Interviewer: The target is an aldehyde-activating protein from a Gammaproteobacteria bacterium: MNYEGGCFCGKVRYAFEAGDISCADCHCTMCRRTSGAPYVSWLVVPDKAFSYTGDAPKQLQSSDDGTRFFCGDCGTPVACTNKSHPEIVDVTLGSMDRPEAFTPTFTVFEDTKLPFVLTHALNKD

The starting nanobody, numbered sequentially, is: QVQLQESGGGLVQAGGSLRLSCAASGSSRRFYLAGWYRQAPGKQREFVAISVDLTIVYAGSVKGRFTISRDNAKNTVYLQMNSLEPEDTAVYYCNVFVADKEYWGQGTQVTVSA

This is the structural model for those sequences.
């Protein structure tokens, strides 16, 4: 399947081809502060399958190993990488052209989840 | 504290099979990222396989021969290695990410003889 996405203003665009890929909700404090949202839903994409097709995003090293990618004009977060696992790029679900194609199946960093956020893992059982 | 126990290594003839296991203990949380890396003598550690739930990536040199899998009830990740070649000889390390921390196993030796 071929998937596409990008930032709000349309300057940063990306594409990836993937079979089965995972979607997770991350409640870490860095995701919260870099997005301004209570949590971020991420697609876990093989790095070799992913490419930017528009303008290059700006980068922010958010931790020793982590780098976040966002549009420098409109601020939309689009991706995150980790040096510990360079074979993977995480892509924000909210920047996908068709975000409804994926459903989060697990959560990470629940220790820092805000108490008012309801966990809606669709396959909880 | 999370602790990893690797097993399943050993000596095998070329064309043979081995199954490596890496069991995590000391946490009730399941790991969401698990992988295998290997290091041959005199070489840098290299990527073998990684699994994040449904997302699975293999190194090109092992694709089609190796399979990563896991048993979440046992907090265990496996590497099934088929059609082994002498070039697969290395120390294999499991790598997991759980509770916001990365853990590495101590390594298990795999030796493939001609």
């Amino acid at each position: 399947m071929n998937y596409e996405g990008g930032c709000f203003c349309g300057k940063v665009r990306y594409a990836f081809e993937a079979g089965d890929i995972s979607c997770a909700d991350c409640h870490c404090t860095m995701c919260r502060r870099t997005s301004g949202a209570p949590y971020v839903s991420w697609l876990v994409v093989p790095d070799k399958a992913f490419s930017y097709t528009g303008d290059a995003p700006k980068q922010l090293q958010s931790s020793d190993d982590g780098t976040r990618f966002f549009c420098g004009d409109c601020g939309t977060p689009v991706a995150c990488t980790n040096k510990s696992h360079p074979e993977i790029v995480d892509v924000t679900l909210g920047s996908m052209d068709r975000p409804e194609a994926f459903t989060p199946t697990f959560t990470v960093f629940e220790d820092t989840k805000l108490p008012f956020v309801l966990t809606h893992a669709l396959n909880k059982d | 504290q999370v602790q990893l126990q690797e097993s399943g290594g050993g000596l095998v003839q070329a064309g043979g099979s081995l199954r490596l296991s890496c069991a995590a203990s000391g946490s009730s949380r399941r790991f969401y990222l698990a992988g295998w890396y290997r290091q041959a003598p005199g070489k840098q550690r290299e990527f073998v396989a990684i699994s994040v739930d449904l997302t699975i990536v293999y190194a090109g040199s092992v694709k089609g021969r190796f399979t990563i899998s896991r048993d979440n009830a046992k907090n265990t990740v496996y590497l099934q290695m088929n059609s082994l070649e002498p070039e697969d000889t290395a120390v294999y390390y499991c790598n997991v990410f759980v509770a916001d921390k990365e853990y590495w196993g101590q390594g298990t030796q795999v030796t493939v003889s001609a």

Designer: Every structure and binding effect here is computed rather than measured.

Interviewer: Would you expect L33->I, in the binder's CDR1, to help it engage the target?

Designer: No, predicted engagement is about the same. Either isomer rests against target H85, so branching seems to matter little. The starting design remains the reference.

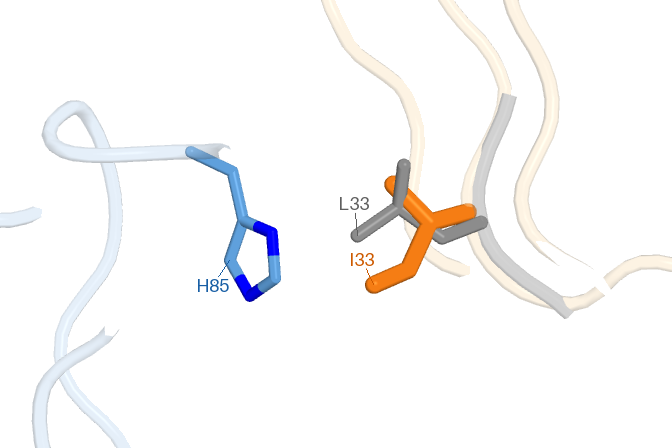
L33->I beside target H85, with the old side chain gray, the new one orange and target residues blue. Throughout, dashed lines are the polar contacts of just the one model drawn; the text follows the consensus of the predictions, so the two can differ.

Interviewer: How would binding shift with F97->H in CDR3?

Designer: It would probably not shift, so F97 stays. Phenylalanine makes no consistent target contact here, and histidine only grazes target S84 and H85.

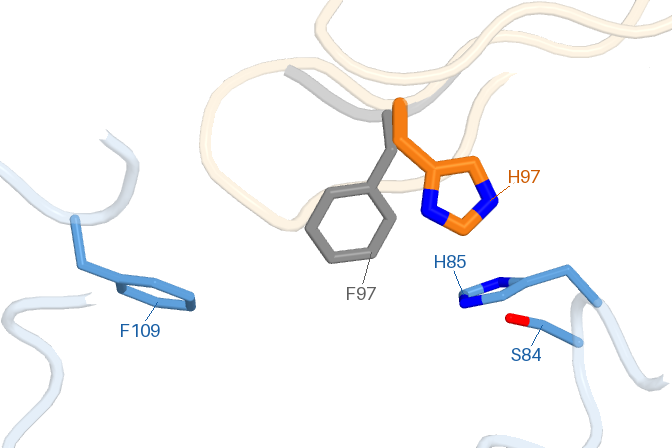
F97->H with target S84, H85 and F109.

Interviewer: Is my colleague right that V52->E, in CDR2, binds more poorly than the reference?

Designer: Yes, according to the prediction. Glutamate keeps the backbone hydrogen bond to target S22 and the contact with V44, and adds another bond to S22. Placing a charge against nonpolar V44 may cost more than that bond repays.

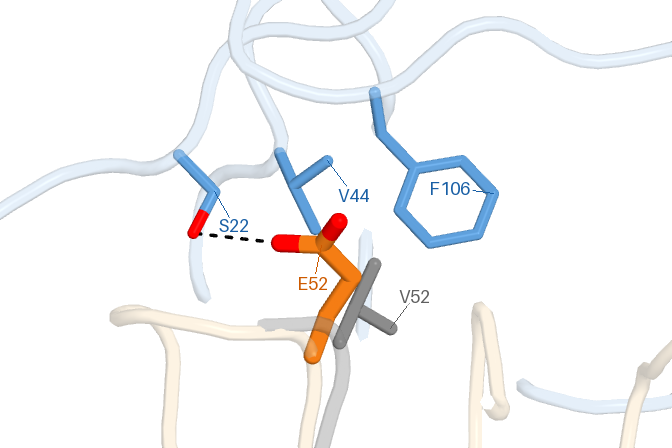
V52->E with target S22, V44 and F106.

Interviewer: Is a variant with I50->F in CDR2 and D100->G in CDR3 tighter or looser?

Designer: Much looser, as modelled. Phenylalanine keeps isoleucine's contact with target I88 but loses H85. Glycine removes a negative charge near target D111, yet gives up most of the packing against F109. Either substitution could be responsible.

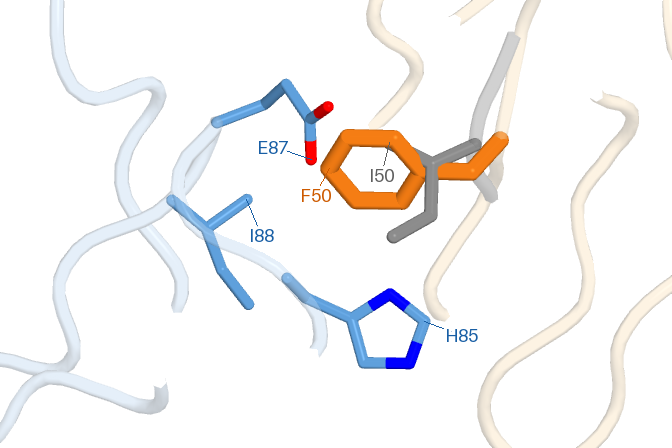
I50->F with target H85, E87 and I88.

Interviewer: Is L54->V with T55->W, both in CDR2, bad news for binding?

Designer: Yes, very bad in the prediction. Valine only brushes target D20, I21 and S22, where leucine packed and made a backbone hydrogen bond. Tryptophan lies against target V44, V45, P46 and I88 but loses threonine's bonds to S22 and V44. Bulk seems a poor replacement for those bonds.

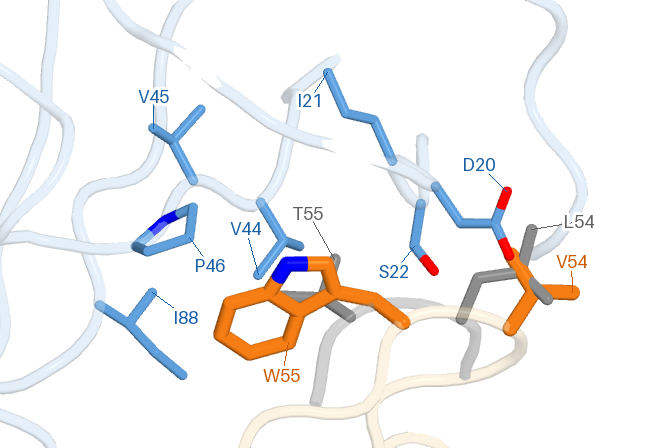
L54->V and T55->W with target D20, I21, S22, V44 and P46.

Interviewer: Would you expect T55->H alone to help?

Designer: No, it should hinder engagement severely, and no reliable binding arrangement emerges. Threonine hydrogen-bonds to the backbone of target S22 and V44 while nestling against V44 and P46. A ring probably cannot do both.

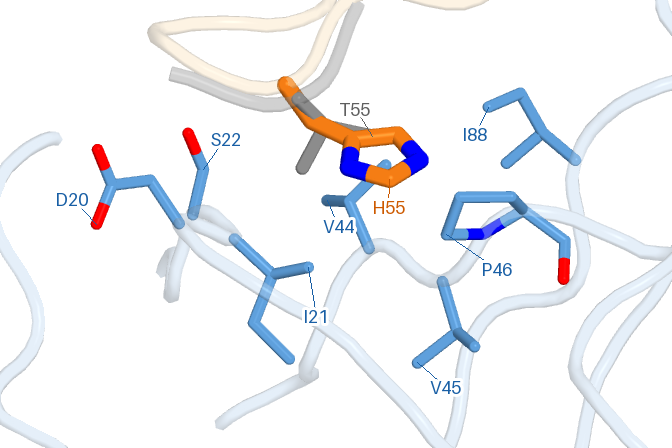
T55->H laid onto the earlier pose, near target S22, V44 and P46.

Interviewer: How would binding shift with Y32->M and L33->V in CDR1?

Designer: Probably very little, so the reference stands. Methionine keeps tyrosine's contact with target F106 but loses V108, and valine retains only a light touch on H85. This design seems to tolerate both losses.

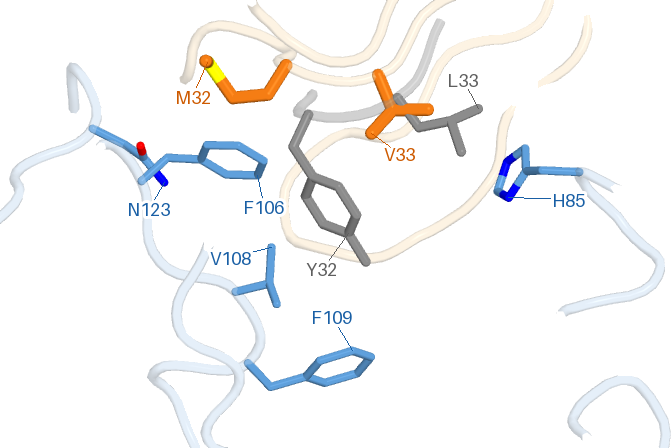
Y32->M and L33->V with target H85, F106 and V108.

Interviewer: My colleague thinks D53->V, in CDR2, binds more poorly. Is that true?

Designer: No, it is predicted to bind more strongly and becomes the reference. Aspartate hydrogen-bonded to target T105 and sat against F106. Valine gives up that bond and packs against S22 and F106, while binder Y32 gains target A24. A nonpolar side chain plausibly suits the aromatic ring better than a charge does.

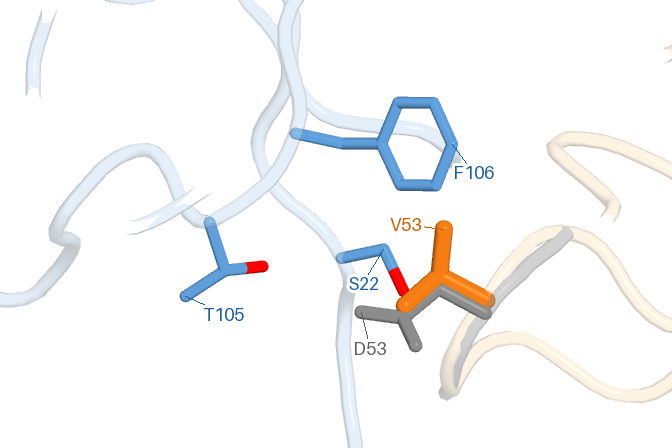
D53->V with target S22, T105 and F106.

Interviewer: Against that reference, is R30->L with F31->I, in CDR1, tighter or looser?

Designer: Tighter in the prediction, and both carry forward. Leucine loses arginine's hydrogen bond to the target's T105 backbone but still contacts F106, which position 31 only skims before and after. Again a charge leaves F106, which may help, though neither substitution is isolated.

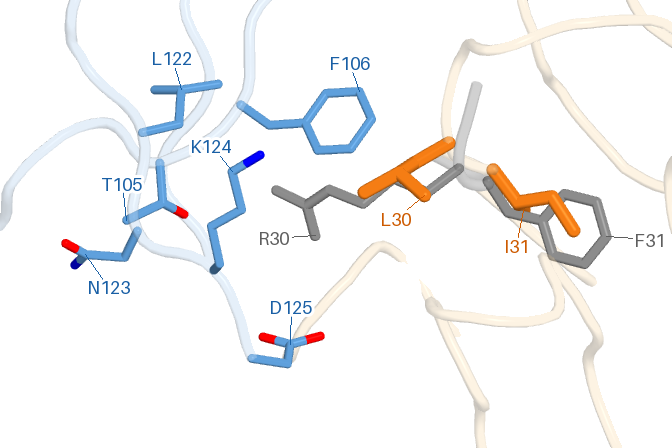
R30->L and F31->I with target T105, F106 and L122 through D125.

Interviewer: Is Y32->R with T55->S bad news?

Designer: Yes, predicted binding is far weaker, with no dependable pose. Arginine puts a charge where tyrosine covered target A24, F106 and V108. Serine keeps a hydroxyl but lacks threonine's methyl, which may support packing against target I21, V44 and P46. Either could hurt.

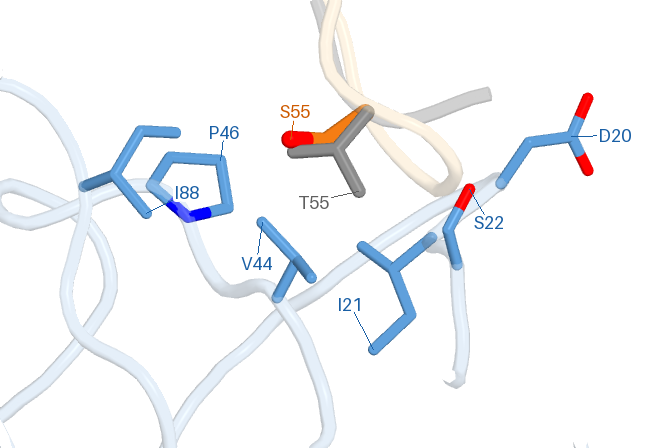
T55->S laid onto the earlier pose, near target I21, S22, V44 and P46.

Interviewer: Would you expect T55->K, with N95->Y in CDR3, to help?

Designer: No, it should hinder engagement greatly, and the binder's placement becomes uncertain. Long, charged lysine seems ill suited to threonine's close fit beside target V44, and tyrosine replaces an asparagine that hydrogen-bonds to target H85.

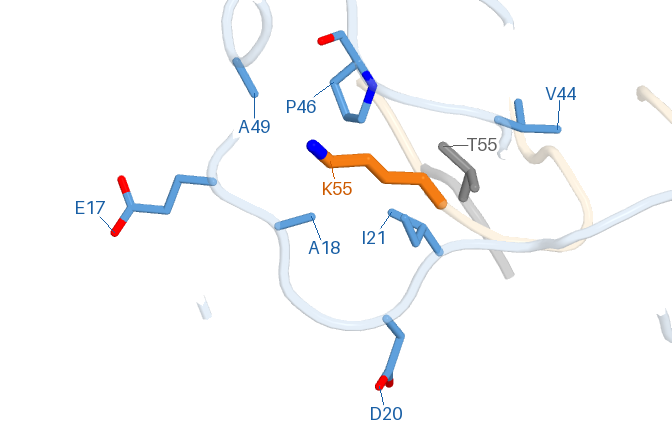
T55->K laid onto the earlier pose, near target I21, V44 and P46.

Interviewer: How would binding shift with L54->I?

Designer: It would probably hold steady, so L54 stays. Isoleucine preserves the backbone bond to target S22 and adds packing against D20, I21 and S22. The extra contact brings no clear predicted gain.

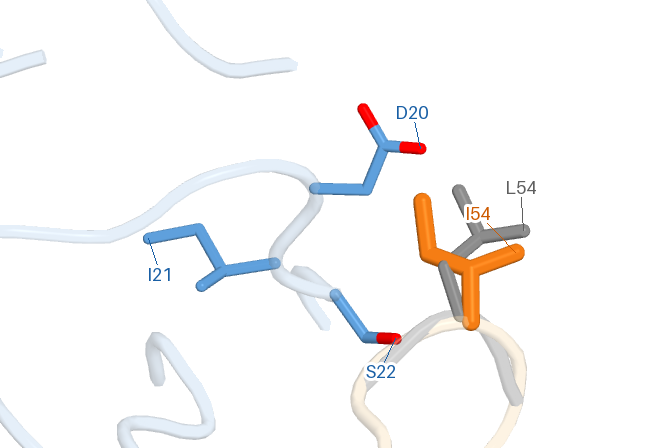
L54->I with target D20, I21 and S22.

Interviewer: Does R29->Y with Y32->M, in CDR1, bind more poorly, as my colleague thinks?

Designer: Yes, far more poorly in the model. Position 29 loses its faint contact with target T107, methionine keeps F106 but misses A24 and V108, and binder L30 slips off F106. Y32->M was tolerated in an earlier pairing, so the changed surroundings or R29->Y may matter.

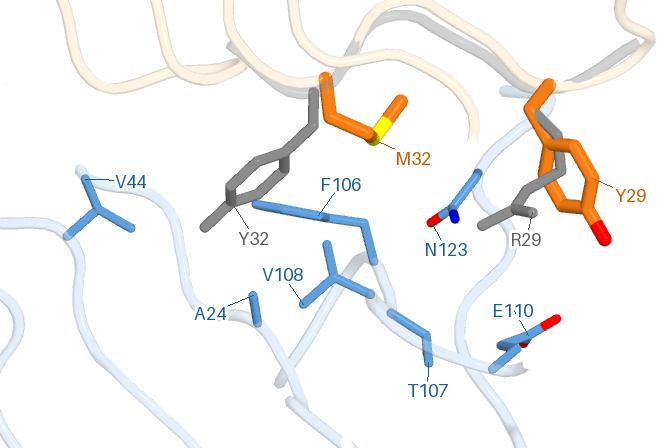
R29->Y and Y32->M with target A24, F106, T107 and V108.

Interviewer: Is D100->Y tighter or looser than the reference?

Designer: Looser, as computed. Tyrosine spreads over target V108 through D111 and removes the like-charge pairing with D111, but loses aspartate's hydrogen bond to the F109 backbone. That bond may be worth more than the added surface.

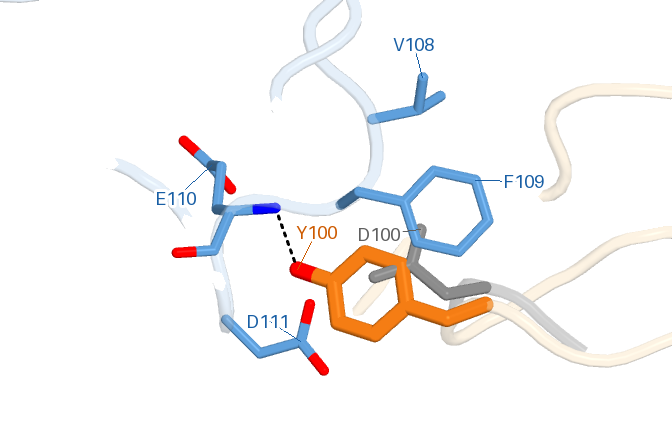
D100->Y with target V108, F109, E110 and D111.

Interviewer: Is V53->L with T55->L bad news?

Designer: Yes, the model gives much weaker binding and no trustworthy pose. Leucine at 53 brings extra bulk beside target F106. At 55 it has no hydroxyl to offer the target's S22 and V44 backbone, a likely but unisolated cause.

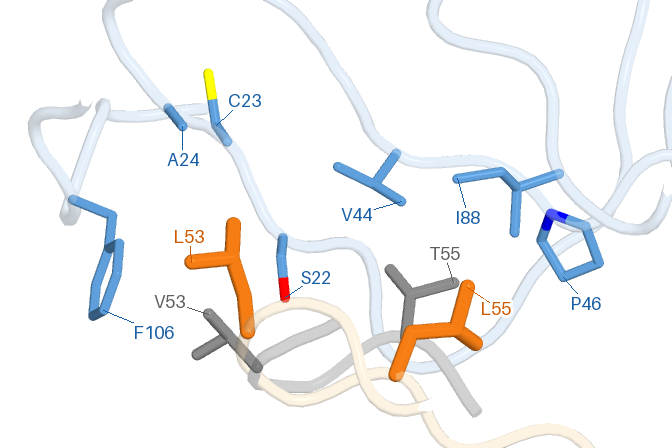
V53->L and T55->L with target S22, V44, P46 and F106.

Interviewer: Would you expect L30->F with L33->I to help?

Designer: No, it should hinder engagement badly. The positions still meet target F106 and H85, respectively, but binder Y32 loses A24, N95 its bond to H85, and F97 its contact with F109. L33->I was neutral earlier, so I suspect the larger ring at 30 shifts the binder.

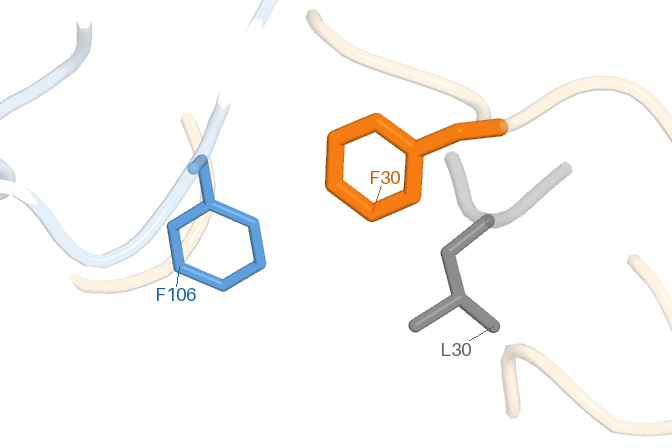
L30->F beside target F106.

Interviewer: How would binding shift with L33->F and T55->E?

Designer: It would likely weaken sharply, with no convincing pose left. Phenylalanine may crowd target H85, where leucine rested. Glutamate brings a charge to threonine's place against target I21, V44 and P46, and probably cannot reproduce its hydrogen bonds.

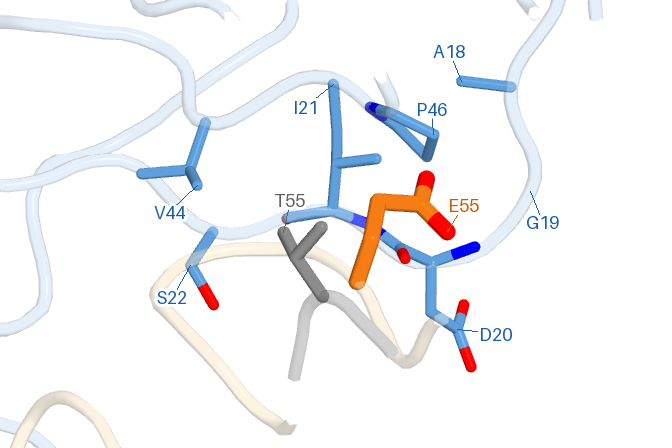
T55->E laid onto the earlier pose, near target I21, S22, V44 and P46.

Interviewer: Which design comes out best?

Designer: The one carrying R30->L, F31->I and D53->V. It is predicted to bind far better than the start, with a confidently modelled interface: QVQLQESGGGLVQAGGSLRLSCAASGSSRLIYLAGWYRQAPGKQREFVAISVVLTIVYAGSVKGRFTISRDNAKNTVYLQMNSLEPEDTAVYYCNVFVADKEYWGQGTQVTVSA

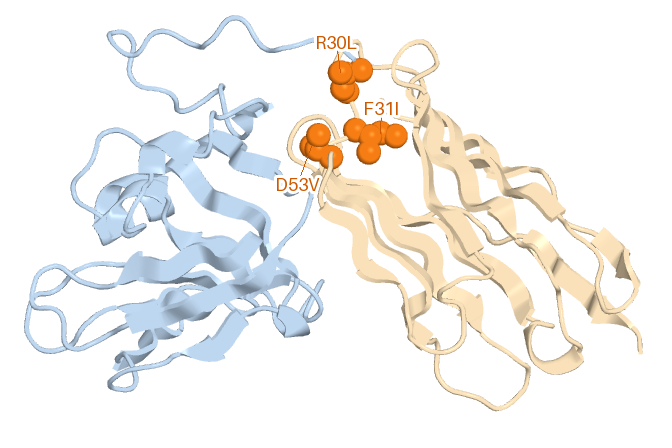
The final complex, target pale blue and binder pale orange, with side chains changed from the start as orange spheres.

Interviewer: What does this target want from a binder?

Designer: The predictions favor a CDR2 anchored to target S22 and V44, through the backbone at binder positions 52 and 54 and a threonine at 55. Every variant replacing that threonine fares far worse, though only histidine appears alone.

Around target F106, they favor modest nonpolar side chains, valine at 53 and probably leucine at 30, with Y32 reaching target A24 and V108. Near target H85, the best design keeps aliphatic L33 and I50 and hydrogen-bonding N95, and binder D100 holds the target's F109 backbone despite a nearby like charge.

They argue against a charge at 52, a large ring at 100 and probably extra bulk at 30. More contact does not by itself improve predicted binding, especially when it costs a hydrogen bond to the target's backbone.